Side-chain preferences of an antibody Fv against a Chitinophagaceae peptidase-domain protein

The target is the peptidase S24/S26A/S26B/S26C domain-containing protein from Chitinophagaceae bacterium.

Target sequence: MLINLAFKMPAMNQISEIAHTVNRELATGNSSTRLLKMNGSSMVADGIKDGDILIVEENFKEVNGKIILARLEGMLLVRRMELQGRRMRLLSGGNYFAPLEVDPYADFKILGIVQFVMHPL

Starting Fv, numbered sequentially along its heavy (H:) and light (L:) chains: VH: EVQLVQSGAEVKKPGESLRISCKGSGYSFTDDTISWVRQMPGKGLEWMGRIRLQPSFINYSPSFQGHVTLSADKSISTAYLQWSSLKASDTAIYYCARMRITRRSAKFSWGQGTLVTVSS VL: DIQMTQSPSSLSASVGDRVTITCRASQSVNNRLNWYQQKPGKAPKLLIYADSNLASGVPSRFSGRLSGTDFTLTISSLQPEDFATYYCQQLDNDADTFGQGTKVEIK

Here is the predicted structure of the unmutated complex.
């Protein structure tokens, strides 16, 4: 699996990140919560491993500093959100990925906040 | 295509407050960035600032910081530009614009403009 | 803020002429420059985005090019409907600065 990261809008976009698996499953009785399978190692330093099950809350307000599920330029990503000064950044915990700077006009949508991680044994 | 419809022309006196609006037809502003642009009579385009609701994120041009306030109401897909105290030099046409740019496409809409006249 | 110096401030040309308008950035830029056309009494219209990409529905006689810190808009064969004022805009994370504009008049 190749994961390539470097986002600058739009002149610098030659590498896109591919999140391989988002398996949608609604929790019984709570339509705002979703279970998804992590595909990739971009968040290992934040305790999320390939194959982990993520519990994502789709009804959210505050996102700064939180681990989010987002779509950026058609790519599904799990990242830590950083709002600092006039900049929006998506942080990965691994050594493989530089911070992604999000252009204010990019096709970017936050889908939810990762609240819990389940590690299959 | 998204259509942006702005509120009507305004005639005001210096020192009065004002809020003008920019409504998106059939779309939510939660994932969009809306810019505001001033054009003084006979002059060029000036960027005033931009607002995004999700995440909550507002950037002002240094020239307008502290003079205007940007806000939005996602429940009615409306962005606002507001002055607490108008000056005669605020006489201008004000545009809102929505823009989404990718490597291979741009989705772009301007509002029709709102004329604001500030005179004693 | 990045300053955008647009030149010329106005020009007159004949139908069929090749017209070039330049915006110069005060610093190195991220190739996020737009060009707009504005006719009197109308909202601006996007012509070129991200330096050189033609917006939907814009005639191919319009083109954009980057050379160093100079961004150029070219109209290869000027048409009567191209009478307008043209603006560049550099998108930046801090500010989205416009050039001063170029008024194109048809002789």
């Amino acid at each position: 699996m190749l994961i390539n990261l470097a986002f600058k809008m739009p002149a610098m976009n030659q590498i896109s990140e591919i999140a391989h698996t988002v398996n949608r499953e609604l929790a019984t009785g709570n339509s705002s919560t979703r279970l998804l399978k992590m595909n990739g190692s971009s968040m290992v330093a934040d305790g999320i491993k390939d194959g982990d099950i993520l519990i994502v809350e789709e009804n959210f307000k505050e996102v700064n500093g939180k681990i989010i599920l987002a779509r950026l330029e058609g790519m599904l990503l799990v990242r830590r959100m950083e709002l600092q000064g006039r900049r929006m950044r998506l942080l990965s915990g691994g050594n493989y990925f530089a911070p992604l700077e999000v252009d204010p006009y990019a096709d970017f949508k936050i889908l939810g906040i990762v609240q819990f991680v389940m590690h299959p044994l | 295509e998204v259509q942006l419809v702005q509120s009507g022309a305004e005639v005001k006196k210096p020192g009065e407050s004002l809020r003008i609006s920019c409504k998106g037809s059939g779309y939510s502003f939660t994932d969009d960035t809306i810019s505001w642009v001033r054009q003084m009579p006979g002059k060029g385009l000036e960027w005033m600032g931009r607002i995004r609701l999700q995440p909550s994120f507002i950037n002002y041009s240094p020239s307008f910081q502290g003079h205007v306030t940007l806000s939005a109401d996602k429940s009615i897909s409306t962005a606002y530009l507001q002055w607490s105290s108008l000056k005669a030099s605020d006489t201008a046409i004000y545009y809102c614009a929505r823009m989404r740019i990718t490597r291979r496409s741009a989705k772009f809409s301007w509002g029709q403009g709102t004329l604001v006249t500030v005179s004693s | 803020d990045i300053q955008m110096t647009q030149s010329p401030s106005s020009l007159s040309a004949s139908v069929g002429d090749r017209v070039t308008i330049t915006c110069r950035a005060s610093q190195s830029v991220n190739n996020r420059l737009n060009w707009y056309q504005q006719k009197p009494g109308k909202a601006p219209k996007l012509l070129i985005y991200a330096d050189s990409n033609l917006a939907s529905g814009v005639p191919s006689r319009f083109s954009g090019r980057l050379s160093g810190t100079d961004f150029t808009l070219t109209i290869s064969s000027l048409q009567p409907e191209d009478f307008a004022t043209y603006y560049c805009q550099q998108l930046d994370n801090d500010a989205d600065t416009f050039g001063q504009g170029t008024k194109v008049e048809i002789k």

All structures and binding effects described here are computed predictions rather than measurements.

The first variant, H:R103N, changes a CDR-H3 arginine that has no lasting contact with the target. Predicted affinity is essentially unchanged, and the starting Fv remains the working design. The asparagine does not engage the target either, which probably explains why the charge is dispensable.

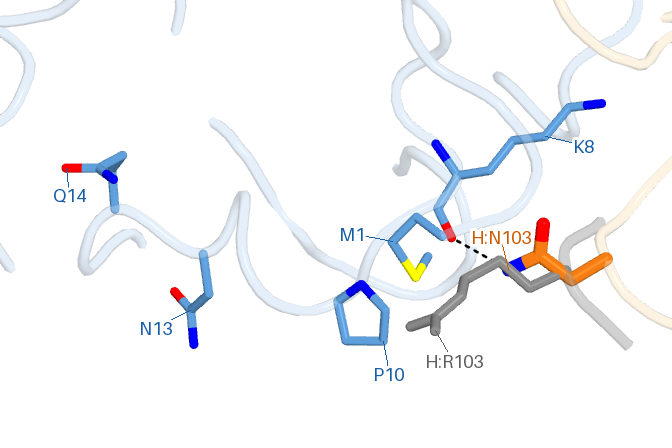
H:R103N, with the old side chain in gray, the new one in orange and target Met1, Lys8, Pro10, Asn13 and Gln14 in blue. Only one of the repeated predictions is pictured each time, with dashes for its possible hydrogen bonds; the text goes by what most predictions agree on, which may be fewer bonds.

In CDR-H2, H:F57D replaces a ring that lies against target Leu83, Arg86, Arg87 and Met88. The variant is predicted to bind far worse and is discarded. No reliable bound structure emerges, but burying a carboxylate beside leucine and methionine would plausibly be costly.

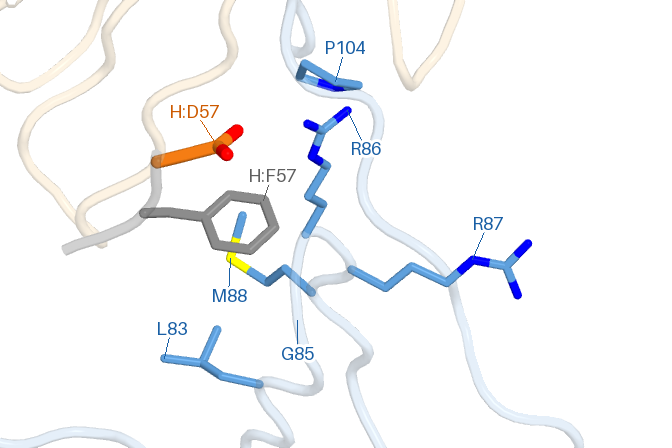
H:F57D beside target Leu83, Arg86, Arg87 and Met88.

H:F57Q offers the same patch a neutral amide in place of the ring. Predicted affinity falls, and phenylalanine stays. The glutamine touches only target Met88, although H:Asn59 now rests against target Arg86. Together, the two substitutions suggest that this patch prefers a broad hydrophobic face and tolerates a neutral polar group better than an acid.

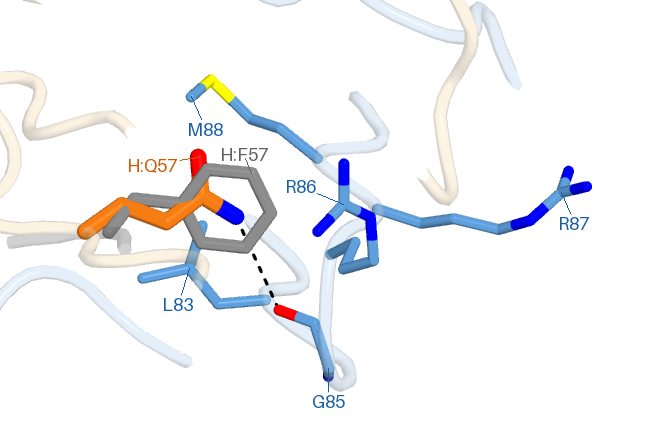
H:F57Q beside target Leu83, Arg86, Arg87 and Met88.

H:I101T alters a CDR-H3 residue whose backbone hydrogen-bonds to that of target Tyr105. The mutation is predicted to improve binding and enters the working design. Threonine keeps that bond and adds another between its backbone and that of target Asp107. Elsewhere, H:Pro55 reaches target Phe108, while L:Asn93 loses its hydrogen bond to target Glu101. Because the new bond involves main-chain atoms, threonine may act by changing how the loop sits.

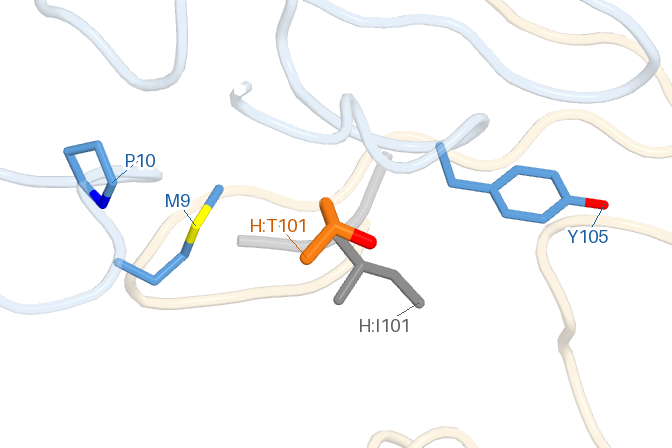
H:I101T with target Met9, Pro10 and Tyr105.

H:S35W enlarges a CDR-H1 serine that hydrogen-bonds to target Tyr105. By the model, this variant is less likely to bind, and it is set aside. Tryptophan touches the tyrosine without bonding to it, and contacts with target Arg86, Arg87 and Phe108 are lost elsewhere, although the bond to target Glu101 returns. The indole probably crowds the site and shifts its neighbors.

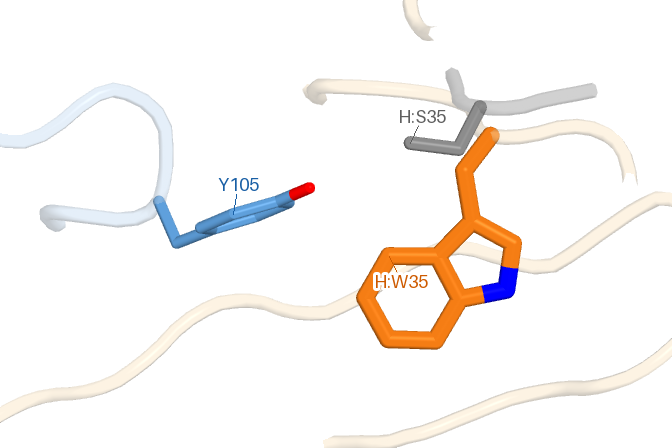
H:S35W next to target Tyr105.

The CDR-H2 arginine replaced in H:R50Y lies along target Pro104 and Tyr105. The mutation is predicted to impair binding and is not kept. The new tyrosine still meets target Tyr105 and hydrogen-bonds to target Arg86, but leaves the proline. Among other rearrangements, H:Arg103 gains a salt bridge to target Glu73, H:Asp31 loses one to target Lys109, and CDR-H2 packing thins. The losses apparently outweigh the gains.

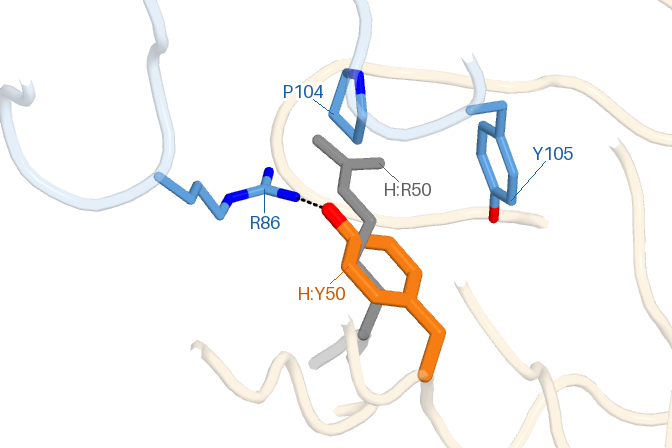
H:R50Y among target Arg86, Pro104 and Tyr105.

L:D96F replaces a CDR-L3 aspartate that both touches and hydrogen-bonds to target Tyr105. Predicted affinity falls sharply, so aspartate is retained. The complex cannot be modelled with confidence, but the ring cannot supply the hydrogen bond and may be too large for the space.

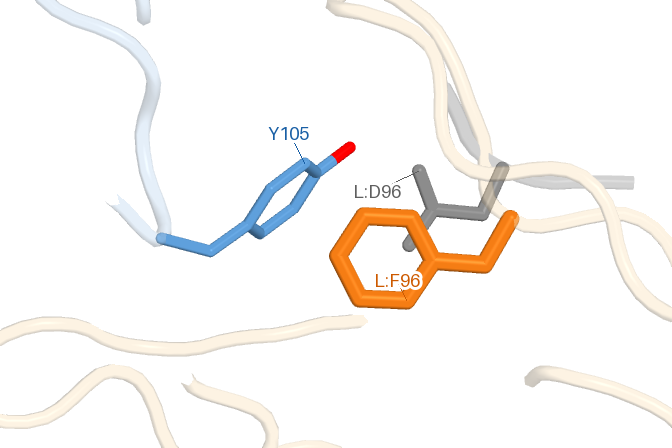
L:D96F next to target Tyr105.

H:T101V exchanges a hydroxyl for a methyl group on the threonine whose backbone pairs with target Tyr105 and Asp107. The variant is predicted to bind worse, and threonine stays. Valine, like isoleucine, bonds only to the tyrosine, and L:Asn93 regains its bond to target Glu101. Since valine and threonine are nearly the same shape, the hydroxyl seems to matter more than size.

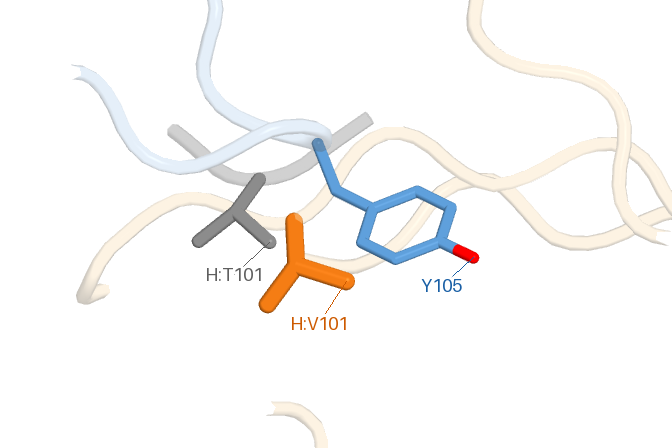
H:T101V next to target Tyr105.

In CDR-L3, L:N93D puts a charge on a residue resting against target Arg87. This is predicted to impair binding and is dropped. The aspartate forms a salt bridge with that arginine but also sits close to target Glu101, and repulsion between the two acids probably exceeds the benefit.

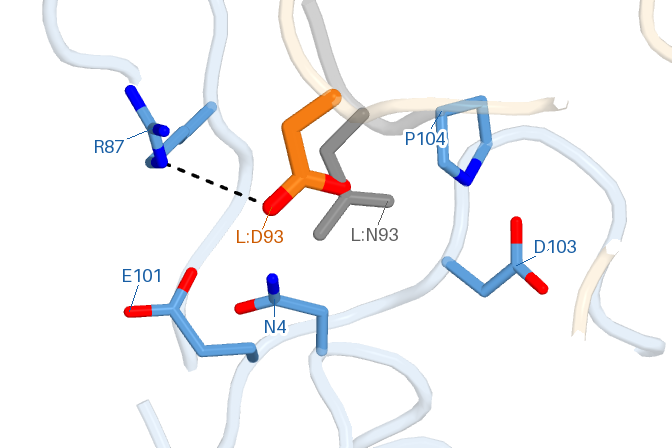
L:N93D with target Arg87, Glu101, Asp103 and Pro104.

H:D31W replaces the CDR-H1 aspartate that lies against target Lys109 and forms a salt bridge with it. Predicted affinity falls, leaving the working design as it is. Tryptophan still touches the lysine but cannot form the ion pair; that loss, its bulk or both may be responsible.

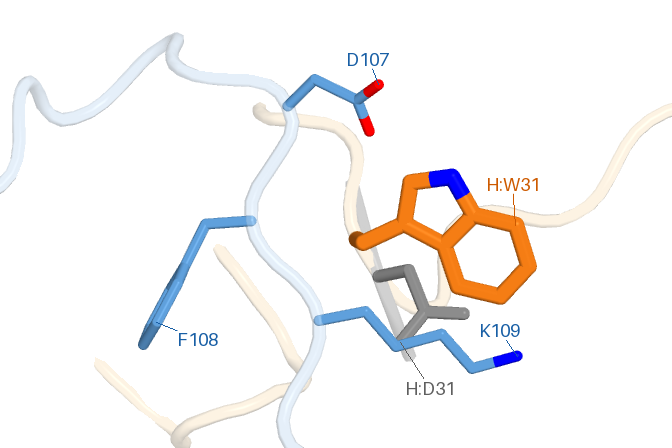
H:D31W beside target Asp107, Phe108 and Lys109.

H:P55I changes a CDR-H2 proline in contact with target Leu83, Met88, Phe108 and Ile110. The variant is predicted to bind far better and becomes the working design. Isoleucine keeps only target Leu83 from that set but reaches target Val63. In addition, H:Asn59 settles against target Arg86 and L:Asn93 again bonds to target Glu101. The branched side chain may fit this hydrophobic surface better, and release from the proline ring may let the loop adjust.

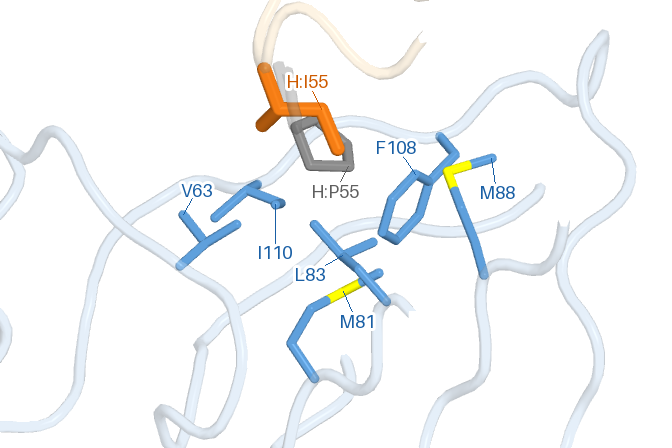
H:P55I among target Val63, Leu83, Met88, Phe108 and Ile110.

H:D31Y places a tyrosine where aspartate pairs with target Lys109. Predicted binding is about the same, and the mutation is not adopted. The ring leans on the lysine without a salt bridge, and H:Asn59 loses its bond to the backbone of target Arg86. The ion pair thus appears dispensable here, so the tryptophan result may reflect its size or the earlier background.

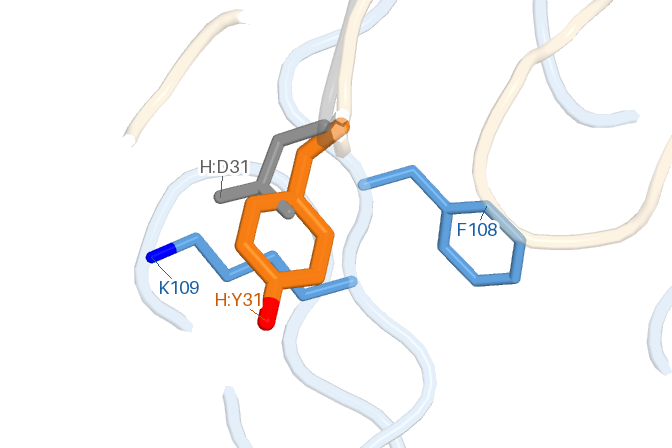
H:D31Y beside target Phe108 and Lys109.

L:L91M substitutes a CDR-L3 leucine that flanks target Tyr105. The model finds the variant about equally likely to bind, and leucine remains. Methionine makes the same contact, suggesting that either medium-sized nonpolar side chain serves.

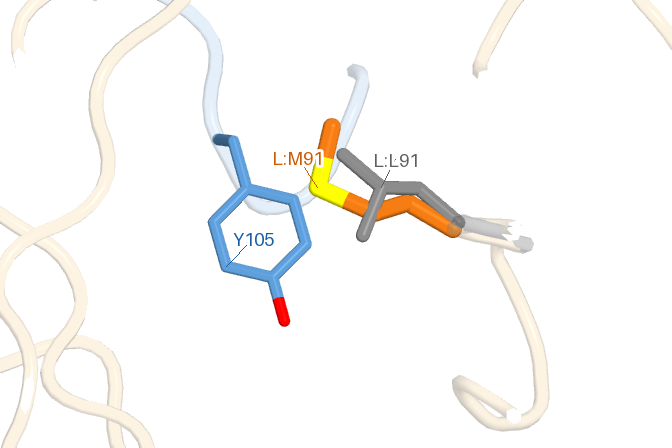
L:L91M next to target Tyr105.

H:I55G removes the side chain that meets target Val63 and Leu83. Predicted affinity falls steeply, and isoleucine is kept. The model gives no dependable placement of the Fv. Glycine lacks the nonpolar surface of both proline and isoleucine, and probably loosens the loop as well.

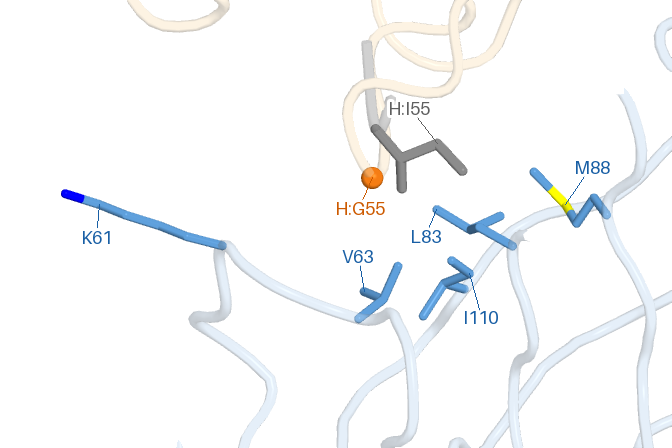
H:I55G among target Val63, Leu83, Met88 and Ile110.

H:Q54N shortens the adjacent glutamine, which lies against target Ile110 and hydrogen-bonds to its backbone. The variant is predicted to bind much worse and is rejected. Asparagine preserves the bond but not the packing, while H:Ile55 parts from target Leu83 and H:Asn59 loses its bond to target Arg86. Holding the bond with one methylene fewer may pull CDR-H2 out of position.

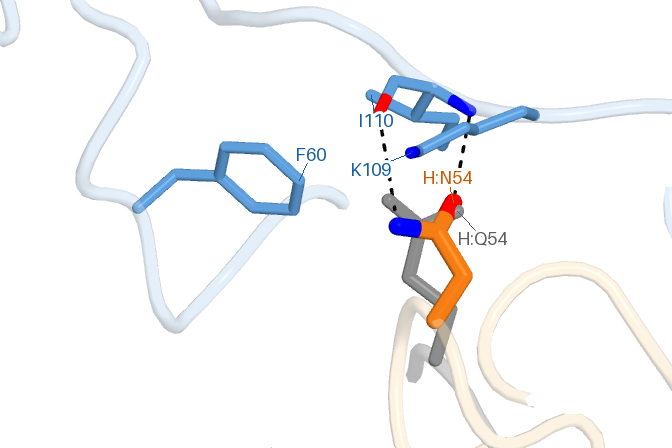
H:Q54N with target Phe60, Lys109 and Ile110.

H:R52Y replaces a CDR-H2 arginine that contacts target Met88 and Phe108 and hydrogen-bonds to the backbone of target Pro104, Ala106 and Phe108. Predicted affinity hardly moves, and arginine stays. Tyrosine keeps both packing contacts but only the bond to target Phe108. The salt bridge from H:Asp31 and the packing of H:Asn59 also disappear. The preserved contacts may be the ones that count most at this position.

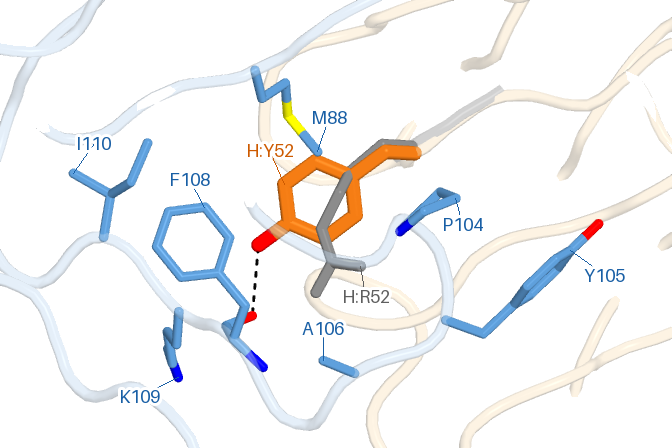
H:R52Y among target Met88, Pro104, Ala106 and Phe108.

L:D96L puts leucine in place of the aspartate bonded to target Tyr105. The mutation is predicted to impair binding and is not carried forward. Leucine touches the tyrosine, which loses its bonds to both this position and H:Ser35 while gaining one to H:Arg50. As with phenylalanine, the likely cost is the missing polar partner, with the smaller leucine perhaps easier to accommodate.

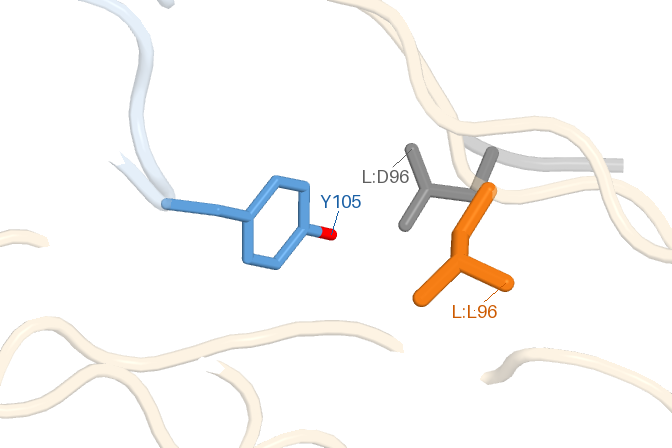
L:D96L next to target Tyr105.

The best design overall is H:P55I+H:I101T, which is predicted to bind far better than the starting Fv and has a confidently modelled interface.

Final sequence: VH: EVQLVQSGAEVKKPGESLRISCKGSGYSFTDDTISWVRQMPGKGLEWMGRIRLQISFINYSPSFQGHVTLSADKSISTAYLQWSSLKASDTAIYYCARMRTTRRSAKFSWGQGTLVTVSS VL: DIQMTQSPSSLSASVGDRVTITCRASQSVNNRLNWYQQKPGKAPKLLIYADSNLASGVPSRFSGRLSGTDFTLTISSLQPEDFATYYCQQLDNDADTFGQGTKVEIK

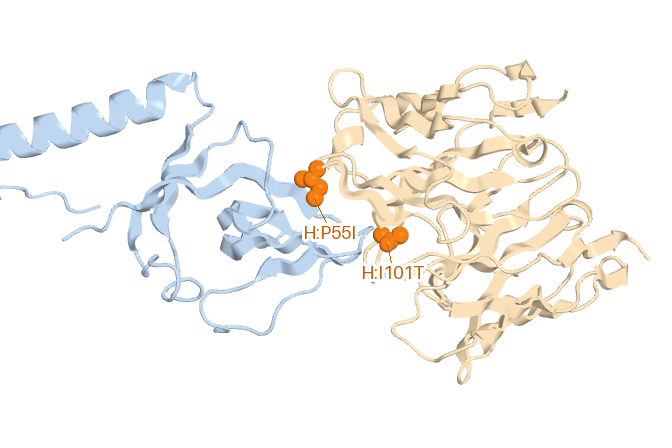
The final complex, with the target in pale blue, the Fv in pale orange and the side chains of H:P55I+H:I101T as orange spheres.

The predictions favor a binder that covers the target's hydrophobic surface with CDR-H2: an aromatic H:Phe57 over target Leu83 and Met88, a branched aliphatic H:Ile55 reaching target Val63, and the full length of H:Gln54 at target Ile110. Around target Tyr105, they favor the small hydrogen-bonding partners H:Ser35 and L:Asp96, with H:Arg50 alongside. H:Thr101 is preferred to isoleucine or valine, although its extra backbone bond is absent from the final model and may not be the whole explanation.

There is latitude for tyrosine in place of H:Asp31 or H:Arg52, methionine for L:Leu91 and asparagine for H:Arg103. The predictions argue against polar replacements for H:Phe57, trimming H:Gln54 or H:Ile55, tryptophan in place of H:Asp31, an acid near target Glu101, and bulky or nonpolar substitutes for the residues that hydrogen-bond to the side chain of target Tyr105.